Side-chain edits in a minibinder against a bacterial DUF5615 protein

The surface covered by this binder lay near the C-terminal end of the target, a bacterial DUF5615 domain-containing protein. It consisted of a helix bearing both hydrophobic side chains and glutamates, the loop after it, and a nearby strand and tail. The binder was a helical miniprotein of 73 residues. All structures and binding outcomes described here were computed predictions, not measurements.

Target sequence: MIKFLADENFNNQIVRGILRQNPDIDLVRVQDVNLSGFDDPTVLDWAAKQERIVLTHDVATMITFAYQRIQVGLSMPGLFEVSRRVPVGLAIEEIILIAECSLEGEWEGQVRFLPLR

Starting binder sequence: QLITKKEGGRIMLVLHPYWDNFSADTKIKIGRSIYKGLGLEKEKEKELMDEWEEKAKSPDFTYLDAARIIKKA

Here is the predicted structure of the unmutated complex.
């Protein structure tokens, strides 16, 4: 099953909703792994080494650094950006679908905006 | 050929880029193929397929809504 790292500012209601509906989903938060306050390149490097897809609300800096990793040939297991305007229930359901139905490594090198188009 | 609910969800995830461009008839054929593959009891299959066909006529029926129905079958 694919694994996630939620960015420090990622909405905890989404995280809790995901884990309530499927507690087998491997999702940790930046604050749970002692990465609070670390810069985006460090968070992305840790996620890559842990084979974790990043979940974020950030449309600027996190995404920029994710693309920079891809461009220089470094591993980036995936990044999903969720707008804060997306209803919490919709975000929960789509992330669960992705977690349950994705192939291993499918999102490598991809930056995607949720909901998927 | 039997499929799991997970495989049905996978089909929806793969189809997401194309879903809004499918005709209602194409969406109905997709639903029929998935429900037949799930191996449901005939009465349950008919119930879910009737719901699917009604929803497939609406532009508000998203790929995620379809995946939600499959998950509940």
């Amino acid at each position: 099953m694919i694994k996630f790292l939620a960015d420090e500012n990622f909405n905890n209601q989404i995280v809790r909703g995901i884990l309530r509906q499927n507690p087998d989903i491997d999702l940790v938060r930046v604050q749970d792994v002692n990465l609070s306050g670390f810069d985006d390149p460090t968070v992305l490097d840790w996620a890559a080494k842990q084979e974790r897809i990043v979940l974020t609300h950030d449309v600027a800096t996190m995404i920029t650094f994710a693309y920079q990793r891809i461009q220089v040939g470094l591993s980036m297991p995936g990044l999903f950006e969720v707008s804060r305007r997306v209803p919490v229930g919709l975000a929960i359901e789509e992330i669960i679908l992705i977690a349950e139905c994705s192939l291993e490594g499918e999102w490598e090198g991809q930056v995607r905006f949720l909901p998927l188009r | 050929q039997l499929i799991t609910k997970k495989e049905g969800g996978r089909i929806m995830l793969v189809l997401h880029p194309y879903w809004d461009n499918f005709s209602a008839d194409t969406k109905i054929k997709i639903g029929r193929s998935i429900y037949k593959g799930l191996g449901l009891e005939k009465e349950k299959e008919k119930e879910l397929m009737d719901e699917w066909e009604e929803k497939a006529k609406s532009p508000d029926f998203t790929y995620l809504d379809a995946a939600r129905i499959i998950k509940k079958a």

In the starting model, the binder met the target through Lys6, Arg10, Leu13 and His16 on helix 1, and Tyr63, Leu64, Ala67 and Arg68 on helix 4. Each mutant was built from and compared with the baseline, meaning the best design up to that point. Every edit was to the binder.

The predicted consequence of editing Arg10 to Ile was greatly weakened binding. The arginine had rested against target Cys101 and Leu103 and formed a salt bridge with Glu106. Isoleucine is hydrophobic but lacks that reach and charge, which may explain why the mutant could not be placed reliably on the target. The starting design remained the baseline.

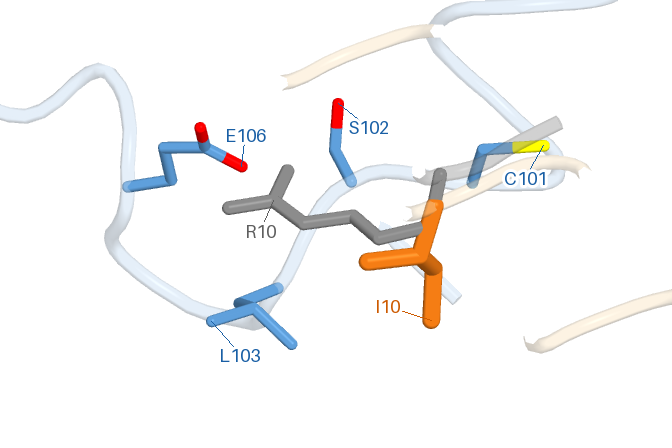
Arg10 to Ile, overlaid on the baseline pose, with the old side chain gray, the new one orange, and target Cys101, Ser102, Leu103 and Glu106 blue. Only one of the repeated predictions is pictured each time, with dashes for its possible hydrogen bonds; some don't hold up in repeat predictions, and the text doesn't count them.

A mutant combining Leu13 to Val, Leu64 to Val and Arg68 to Met was classified as strongly affinity-reducing in the prediction. Leu13 had contacted target Ile98 and Cys101, Leu64 had covered target Leu90, Glu94 and Leu97, and Arg68 had paired with target Glu93. Shortening the leucines while removing the charge plausibly loosened the hold of both helices. No dependable pose emerged, and the edits were dropped.

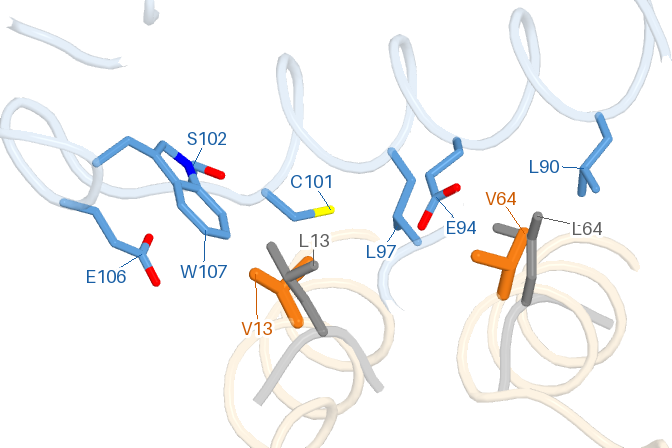
Leu13 to Val and Leu64 to Val, with target residues including Leu90, Leu97 and Cys101.

In this binder, Leu13 to Met with Tyr63 to Asn sharply reduced predicted binding. Tyr63 had hydrogen-bonded to target Glu94 while lying against Leu97, and asparagine is probably too short to do both. Methionine also put a more flexible chain at the position facing target Ile98 and Cys101. Either edit could have caused the uncertain placement that followed, and neither was kept.

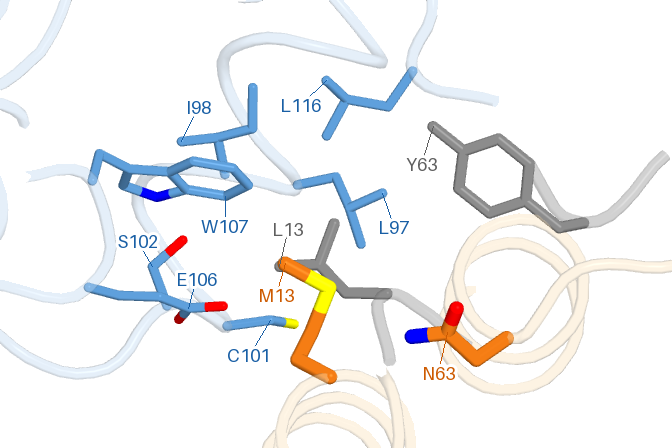
Leu13 to Met and Tyr63 to Asn, near target Leu97, Ile98, Cys101 and Leu116.

Editing Leu13 to Glu and His16 to Met resulted in much weaker computed binding. Glutamate would bring a negative charge to a hydrophobic patch on an already acidic surface. Methionine was unlikely to replace the hydrogen bond from His16 to target Arg112, even if it could still cover Leu116. The model found no convincing complex, and the baseline stood.

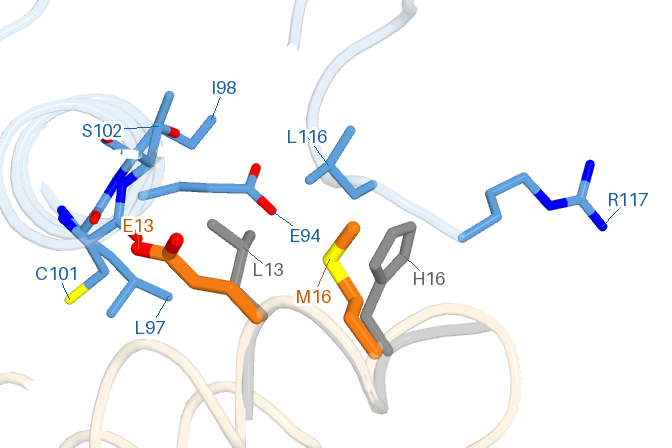
Leu13 to Glu and His16 to Met, overlaid on the baseline pose near target Ile98, Cys101, Leu116 and Arg117.

The mutant carrying Lys6 to Glu and Leu64 to His was predicted to be strongly affinity-reducing. Lys6 had lain against target Glu100 and hydrogen-bonded to its backbone, so a glutamate there may have been repelled. Histidine put a polar ring where leucine had met target Leu90 and Leu97. The pose was unreliable, and both edits were discarded.

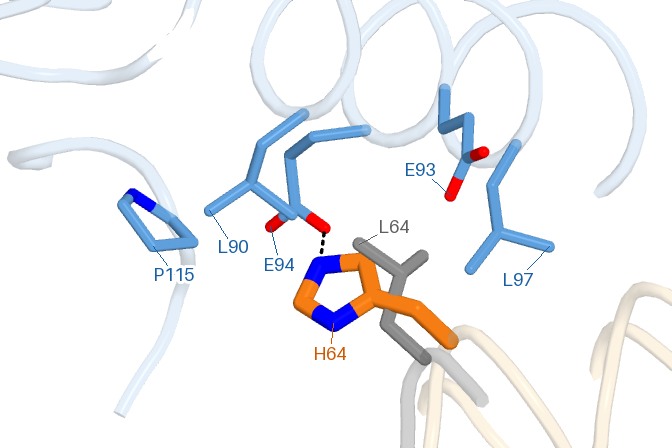
Leu64 to His, with target Leu90, Glu93, Glu94, Leu97 and Pro115.

Arg10 to Phe greatly reduced modelled binding. Phenylalanine offered more hydrophobic surface for target Cys101 and Leu103 than isoleucine had, yet it too gave no trustworthy pose. Neither residue can form a salt bridge with target Glu106, suggesting that packing alone was insufficient here. Arg10 stayed.

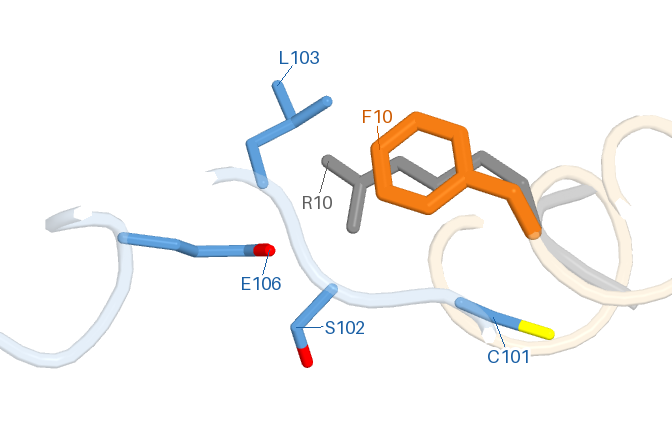
Arg10 to Phe, overlaid on the baseline pose beside target Cys101, Ser102, Leu103 and Glu106.

The predicted consequence of Lys6 to Tyr with Lys71 to His was strengthened binding. Tyr6 still lay against target Glu100 but lost the backbone hydrogen bond. On helix 4, Lys71 had grazed target Ile96 and Glu100, and His71 similarly grazed Leu97 and Glu100. These contacts did not explain the gain. The mutant became the baseline.

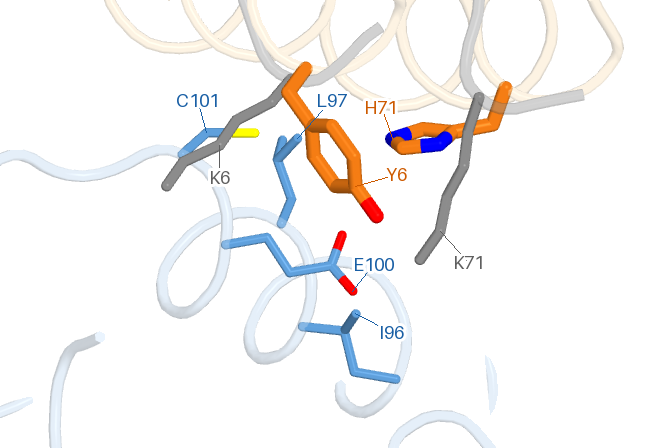
Lys6 to Tyr and Lys71 to His, with target Ile96, Leu97, Glu100 and Cys101.

A mutant with Gly9 to Val, Asp20 to Glu and Ala67 to Trp was computed to be strongly affinity-reducing. Gly9 had skimmed target Leu97 and Cys101, Ala67 had sat against that same leucine, and Asp20 had lacked a steady partner. Added bulk, especially tryptophan in an alanine's space, may have held the helices off the target, though there was no reliable pose to confirm it. The baseline was unchanged.

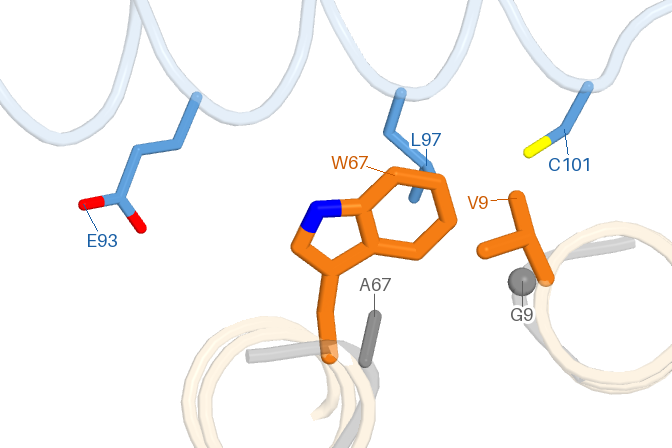
Ala67 to Trp and Gly9 to Val, overlaid on the baseline pose near target Glu93, Leu97 and Cys101.

Together, Arg10 to Val, His16 to Phe and Ala67 to Met sharply reduced predicted binding. The edits removed the groups that bonded to target Glu106, the Cys101 backbone and Arg112, and enlarged the side chain facing target Leu97. Lost polar contacts, crowding or both could account for the poorly defined complex. None of the edits was carried forward.

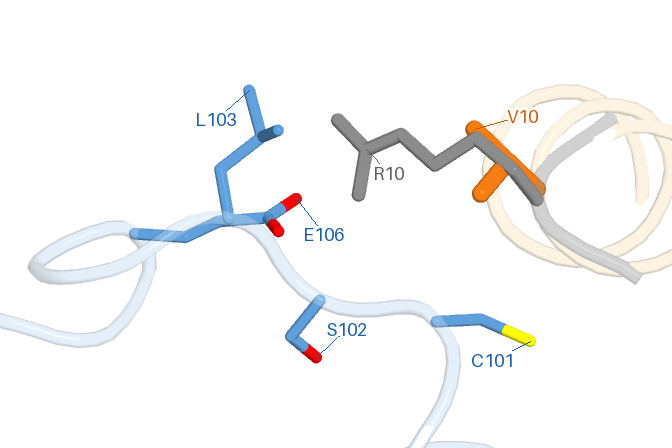
Arg10 to Val, overlaid on the baseline pose beside target Cys101, Ser102, Leu103 and Glu106.

Reverting His71 to Lys led to stronger predicted binding. Where histidine had only brushed the surface, lysine now formed a salt bridge with target Glu100, a pairing suited to its long, positively charged chain. This mutant became the baseline. It differed from the start only by Tyr6, so the tyrosine appeared favorable in that setting without the histidine that had accompanied it.

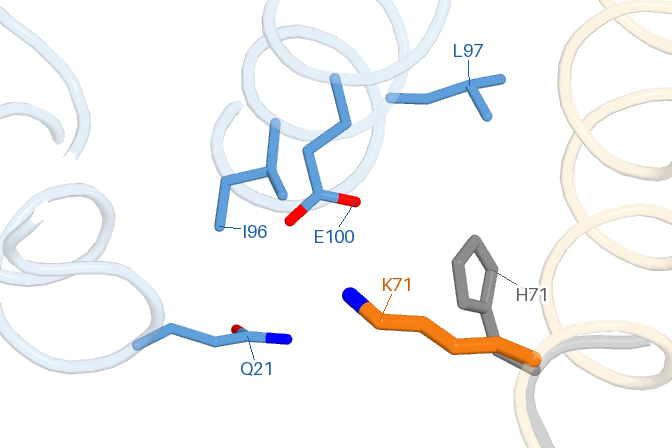
His71 to Lys, with target Gln21, Ile96, Leu97 and Glu100.

The mutant pairing Arg10 to Lys with Leu64 to Phe was modelled as strongly affinity-reducing. Lysine kept the positive charge but lacked the broad guanidinium group with which arginine could engage both target Glu106 and the Cys101 backbone. Phenylalanine stayed hydrophobic but may have fitted poorly among target Leu90, Glu93, Glu94 and Leu97. Although each edit preserved its chemical class, together they left the placement uncertain, and the baseline held.

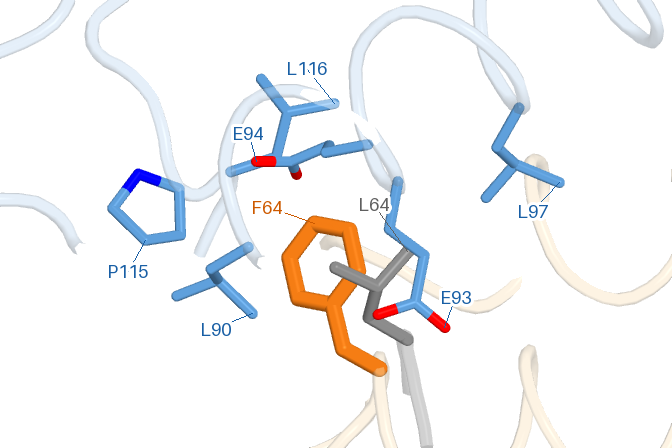
Leu64 to Phe, overlaid on the baseline pose near target Leu90, Glu93, Glu94 and Leu97.

In this binder, Tyr35 to Phe boosted predicted binding. This position lay on helix 2, and neither residue made a steady contact with the target. Removing the hydroxyl may have altered the binder's own packing, but the interface offered no direct explanation. Phe35 joined the baseline.

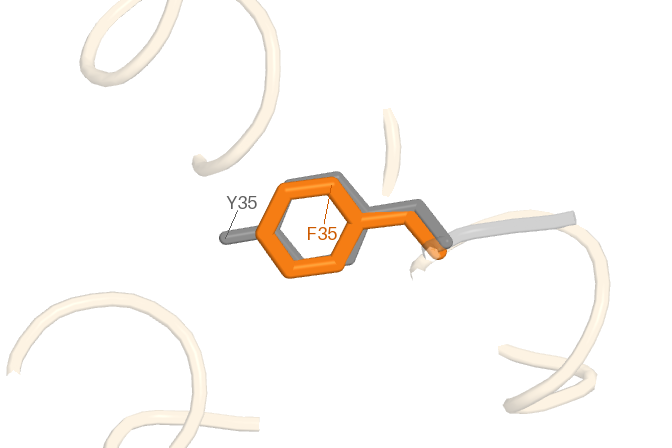
Tyr35 to Phe, with no target residue near enough to be drawn.

The computed consequence of Leu13 to Val alone was greatly weakened binding. In the baseline, the leucine nestled among target Ile98, Cys101, Ser102 and Trp107, whereas the mutant had no dependable pose. Valine is shorter and less favorable in a helix, so it probably suited this site poorly. Leu13 was retained.

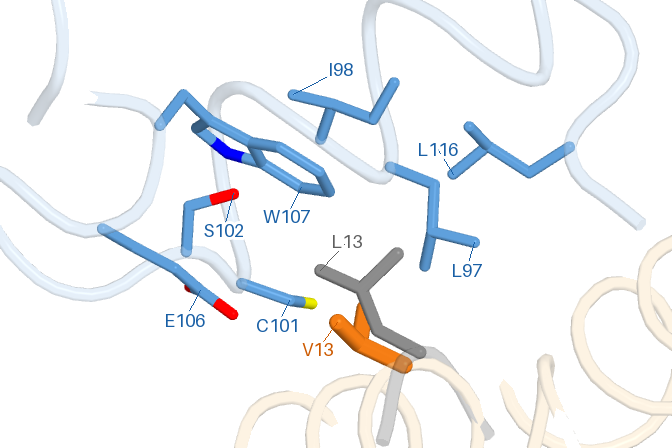
Leu13 to Val, overlaid on the baseline pose near target Ile98, Cys101, Ser102 and Trp107.

A mutant combining Tyr6 to Lys, Ser33 to Glu and Trp52 to His was classified as affinity-enhancing in the prediction. Tyr6 had leaned on target Glu100, while the restored lysine made only glancing contact with Glu100 and Cys101. Binder positions 33, on helix 2, and 52, on helix 3, had no consistent target partner before or after. The contacts left the gain unexplained, and no single edit could be credited. All three entered the baseline.

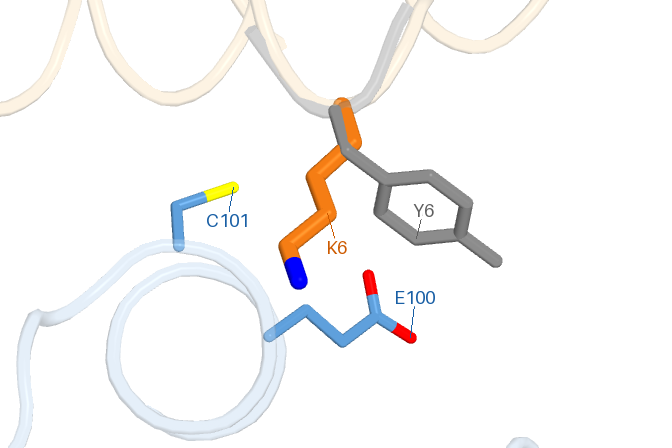
Tyr6 to Lys, beside target Glu100 and Cys101.

Leu13 to Phe sharply reduced modelled binding. The rigid ring may have been too large for the space that leucine occupied among target Ile98, Cys101, Ser102 and Trp107, and the mutant found no convincing position. Taken with the valine result, this suggested that the site depended on shape as well as hydrophobicity. The edit was dropped.

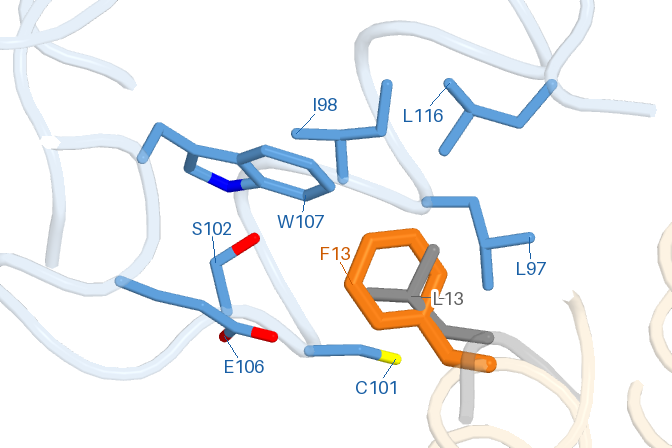
Leu13 to Phe, with target residues including Ile98, Cys101, Ser102 and Trp107.

Editing His16 to Leu and Tyr63 to Ala gave much weaker predicted binding. Leu16 still covered target Leu116 and Arg117 but lost the hydrogen bond to Arg112. Ala63 gave up the tyrosine's hydrogen bond to target Glu94 and its contacts with Leu97 and Leu116. The binder also seemed to shift, since its Pro59, Asp60 and Thr62 gained contacts with target Arg117, while its Arg10, Leu13 and Leu64 lost their packing against target Cys101, Ile98 and Leu90, respectively. The new contacts apparently did not compensate, and the baseline stood.

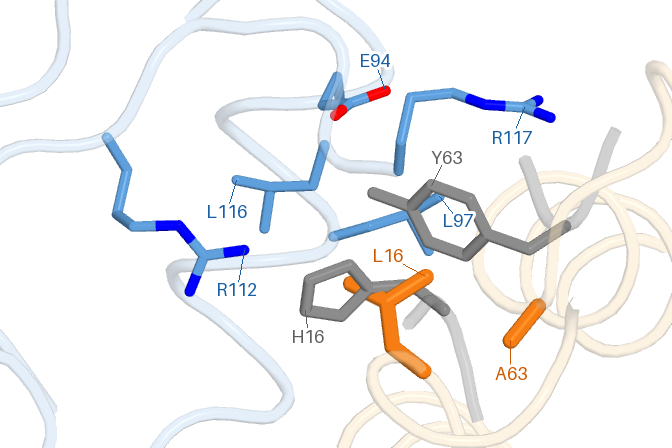
His16 to Leu and Tyr63 to Ala, with target Glu94, Leu97, Arg112, Leu116 and Arg117.

The mutant with Lys6 to Phe, Gly9 to Trp and Asp20 to Tyr was computed to be strongly affinity-reducing. Phe6, like the lysine, only skimmed the target, while Trp9 made fuller contact with target Leu97 and Cys101 than glycine had. Tyr20 lost a salt bridge that Asp20 made with target Arg117 in this baseline. Binder Arg10 and Arg68 also stopped resting against target Cys101 and Glu93, respectively. The lost charge pair, wedging by the tryptophan, or both may have been responsible. These edits were discarded.

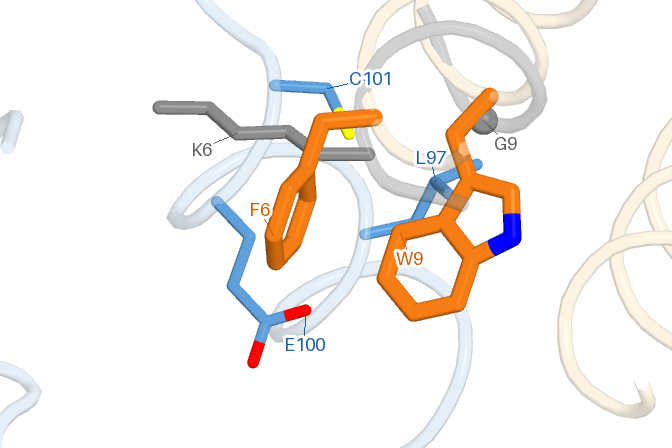
Gly9 to Trp and Lys6 to Phe, near target Leu97, Glu100 and Cys101.

In this binder, Gly9 to Leu did not appreciably alter predicted binding. Leucine settled against target Leu97 and Cys101, which glycine had only grazed, and binder Lys6 regained its hydrogen bond to the backbone of target Glu100. However, binder Ala67 lost its contact with target Leu97, so the gains and the loss may have cancelled. The baseline kept Gly9.

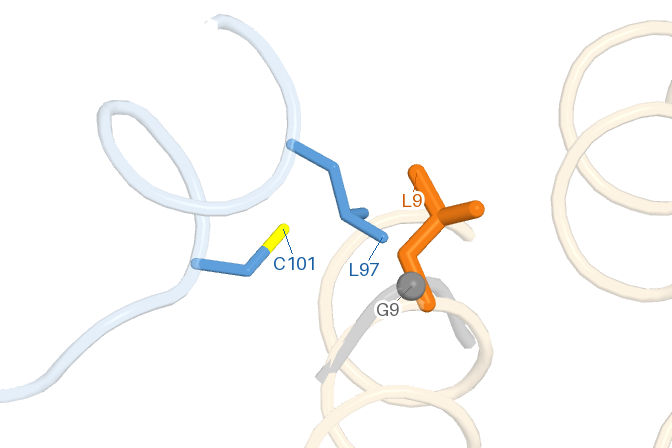
Gly9 to Leu, beside target Leu97 and Cys101.

The best design overall carried Ser33 to Glu, Tyr35 to Phe and Trp52 to His, with positions 6 and 71 both back at lysine. Its interface was modelled with confidence, and its predicted binding was far better than that of the start, although none of the three changed residues made a steady contact with the target.

Final binder sequence: QLITKKEGGRIMLVLHPYWDNFSADTKIKIGREIFKGLGLEKEKEKELMDEHEEKAKSPDFTYLDAARIIKKA

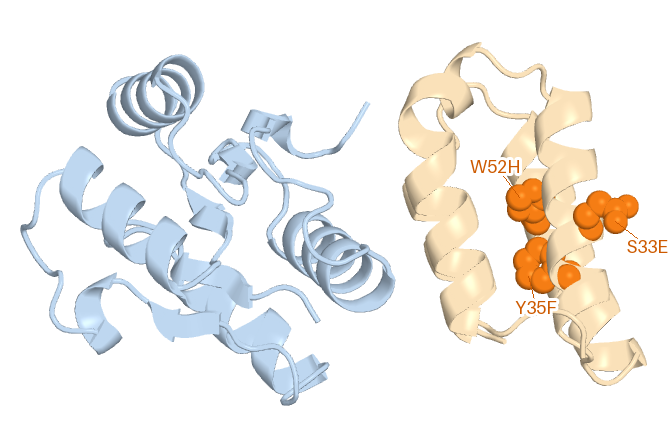
The whole final complex, with the target pale blue, the binder pale orange, and the changed side chains Glu33, Phe35 and His52 as orange spheres.

Against this target, the predictions favored closely fitted hydrophobic side chains bordered by specific polar pairs. On binder helix 1, that meant arginine at position 10 to reach target Glu106 and the Cys101 backbone, and leucine at 13 to fit beside target Ile98 and Trp107. These preferences had the clearest support, because single edits at either position were very costly. Histidine at 16 supplied a hydrogen bond to target Arg112, and aspartate at 20 paired with target Arg117.

On helix 4, the predictions favored tyrosine at 63 for target Glu94 and Leu97, leucine at 64 beside target Leu90, a small alanine at 67 over target Leu97, and arginine at 68 for target Glu93. These positions, like 16 and 20, were only edited in combinations, so their individual requirements were less certain. Lysine was preferred to histidine at 71, near target Glu100, while position 6 accepted lysine or tyrosine and position 9 accepted glycine or leucine.

The predictions argued against hydrophobic replacements for Arg10, smaller or larger ones for Leu13, and combinations that removed polar partners or added bulk at 67. They favored keeping the central contacts intact, with the lasting gains coming from edits on helices 2 and 3.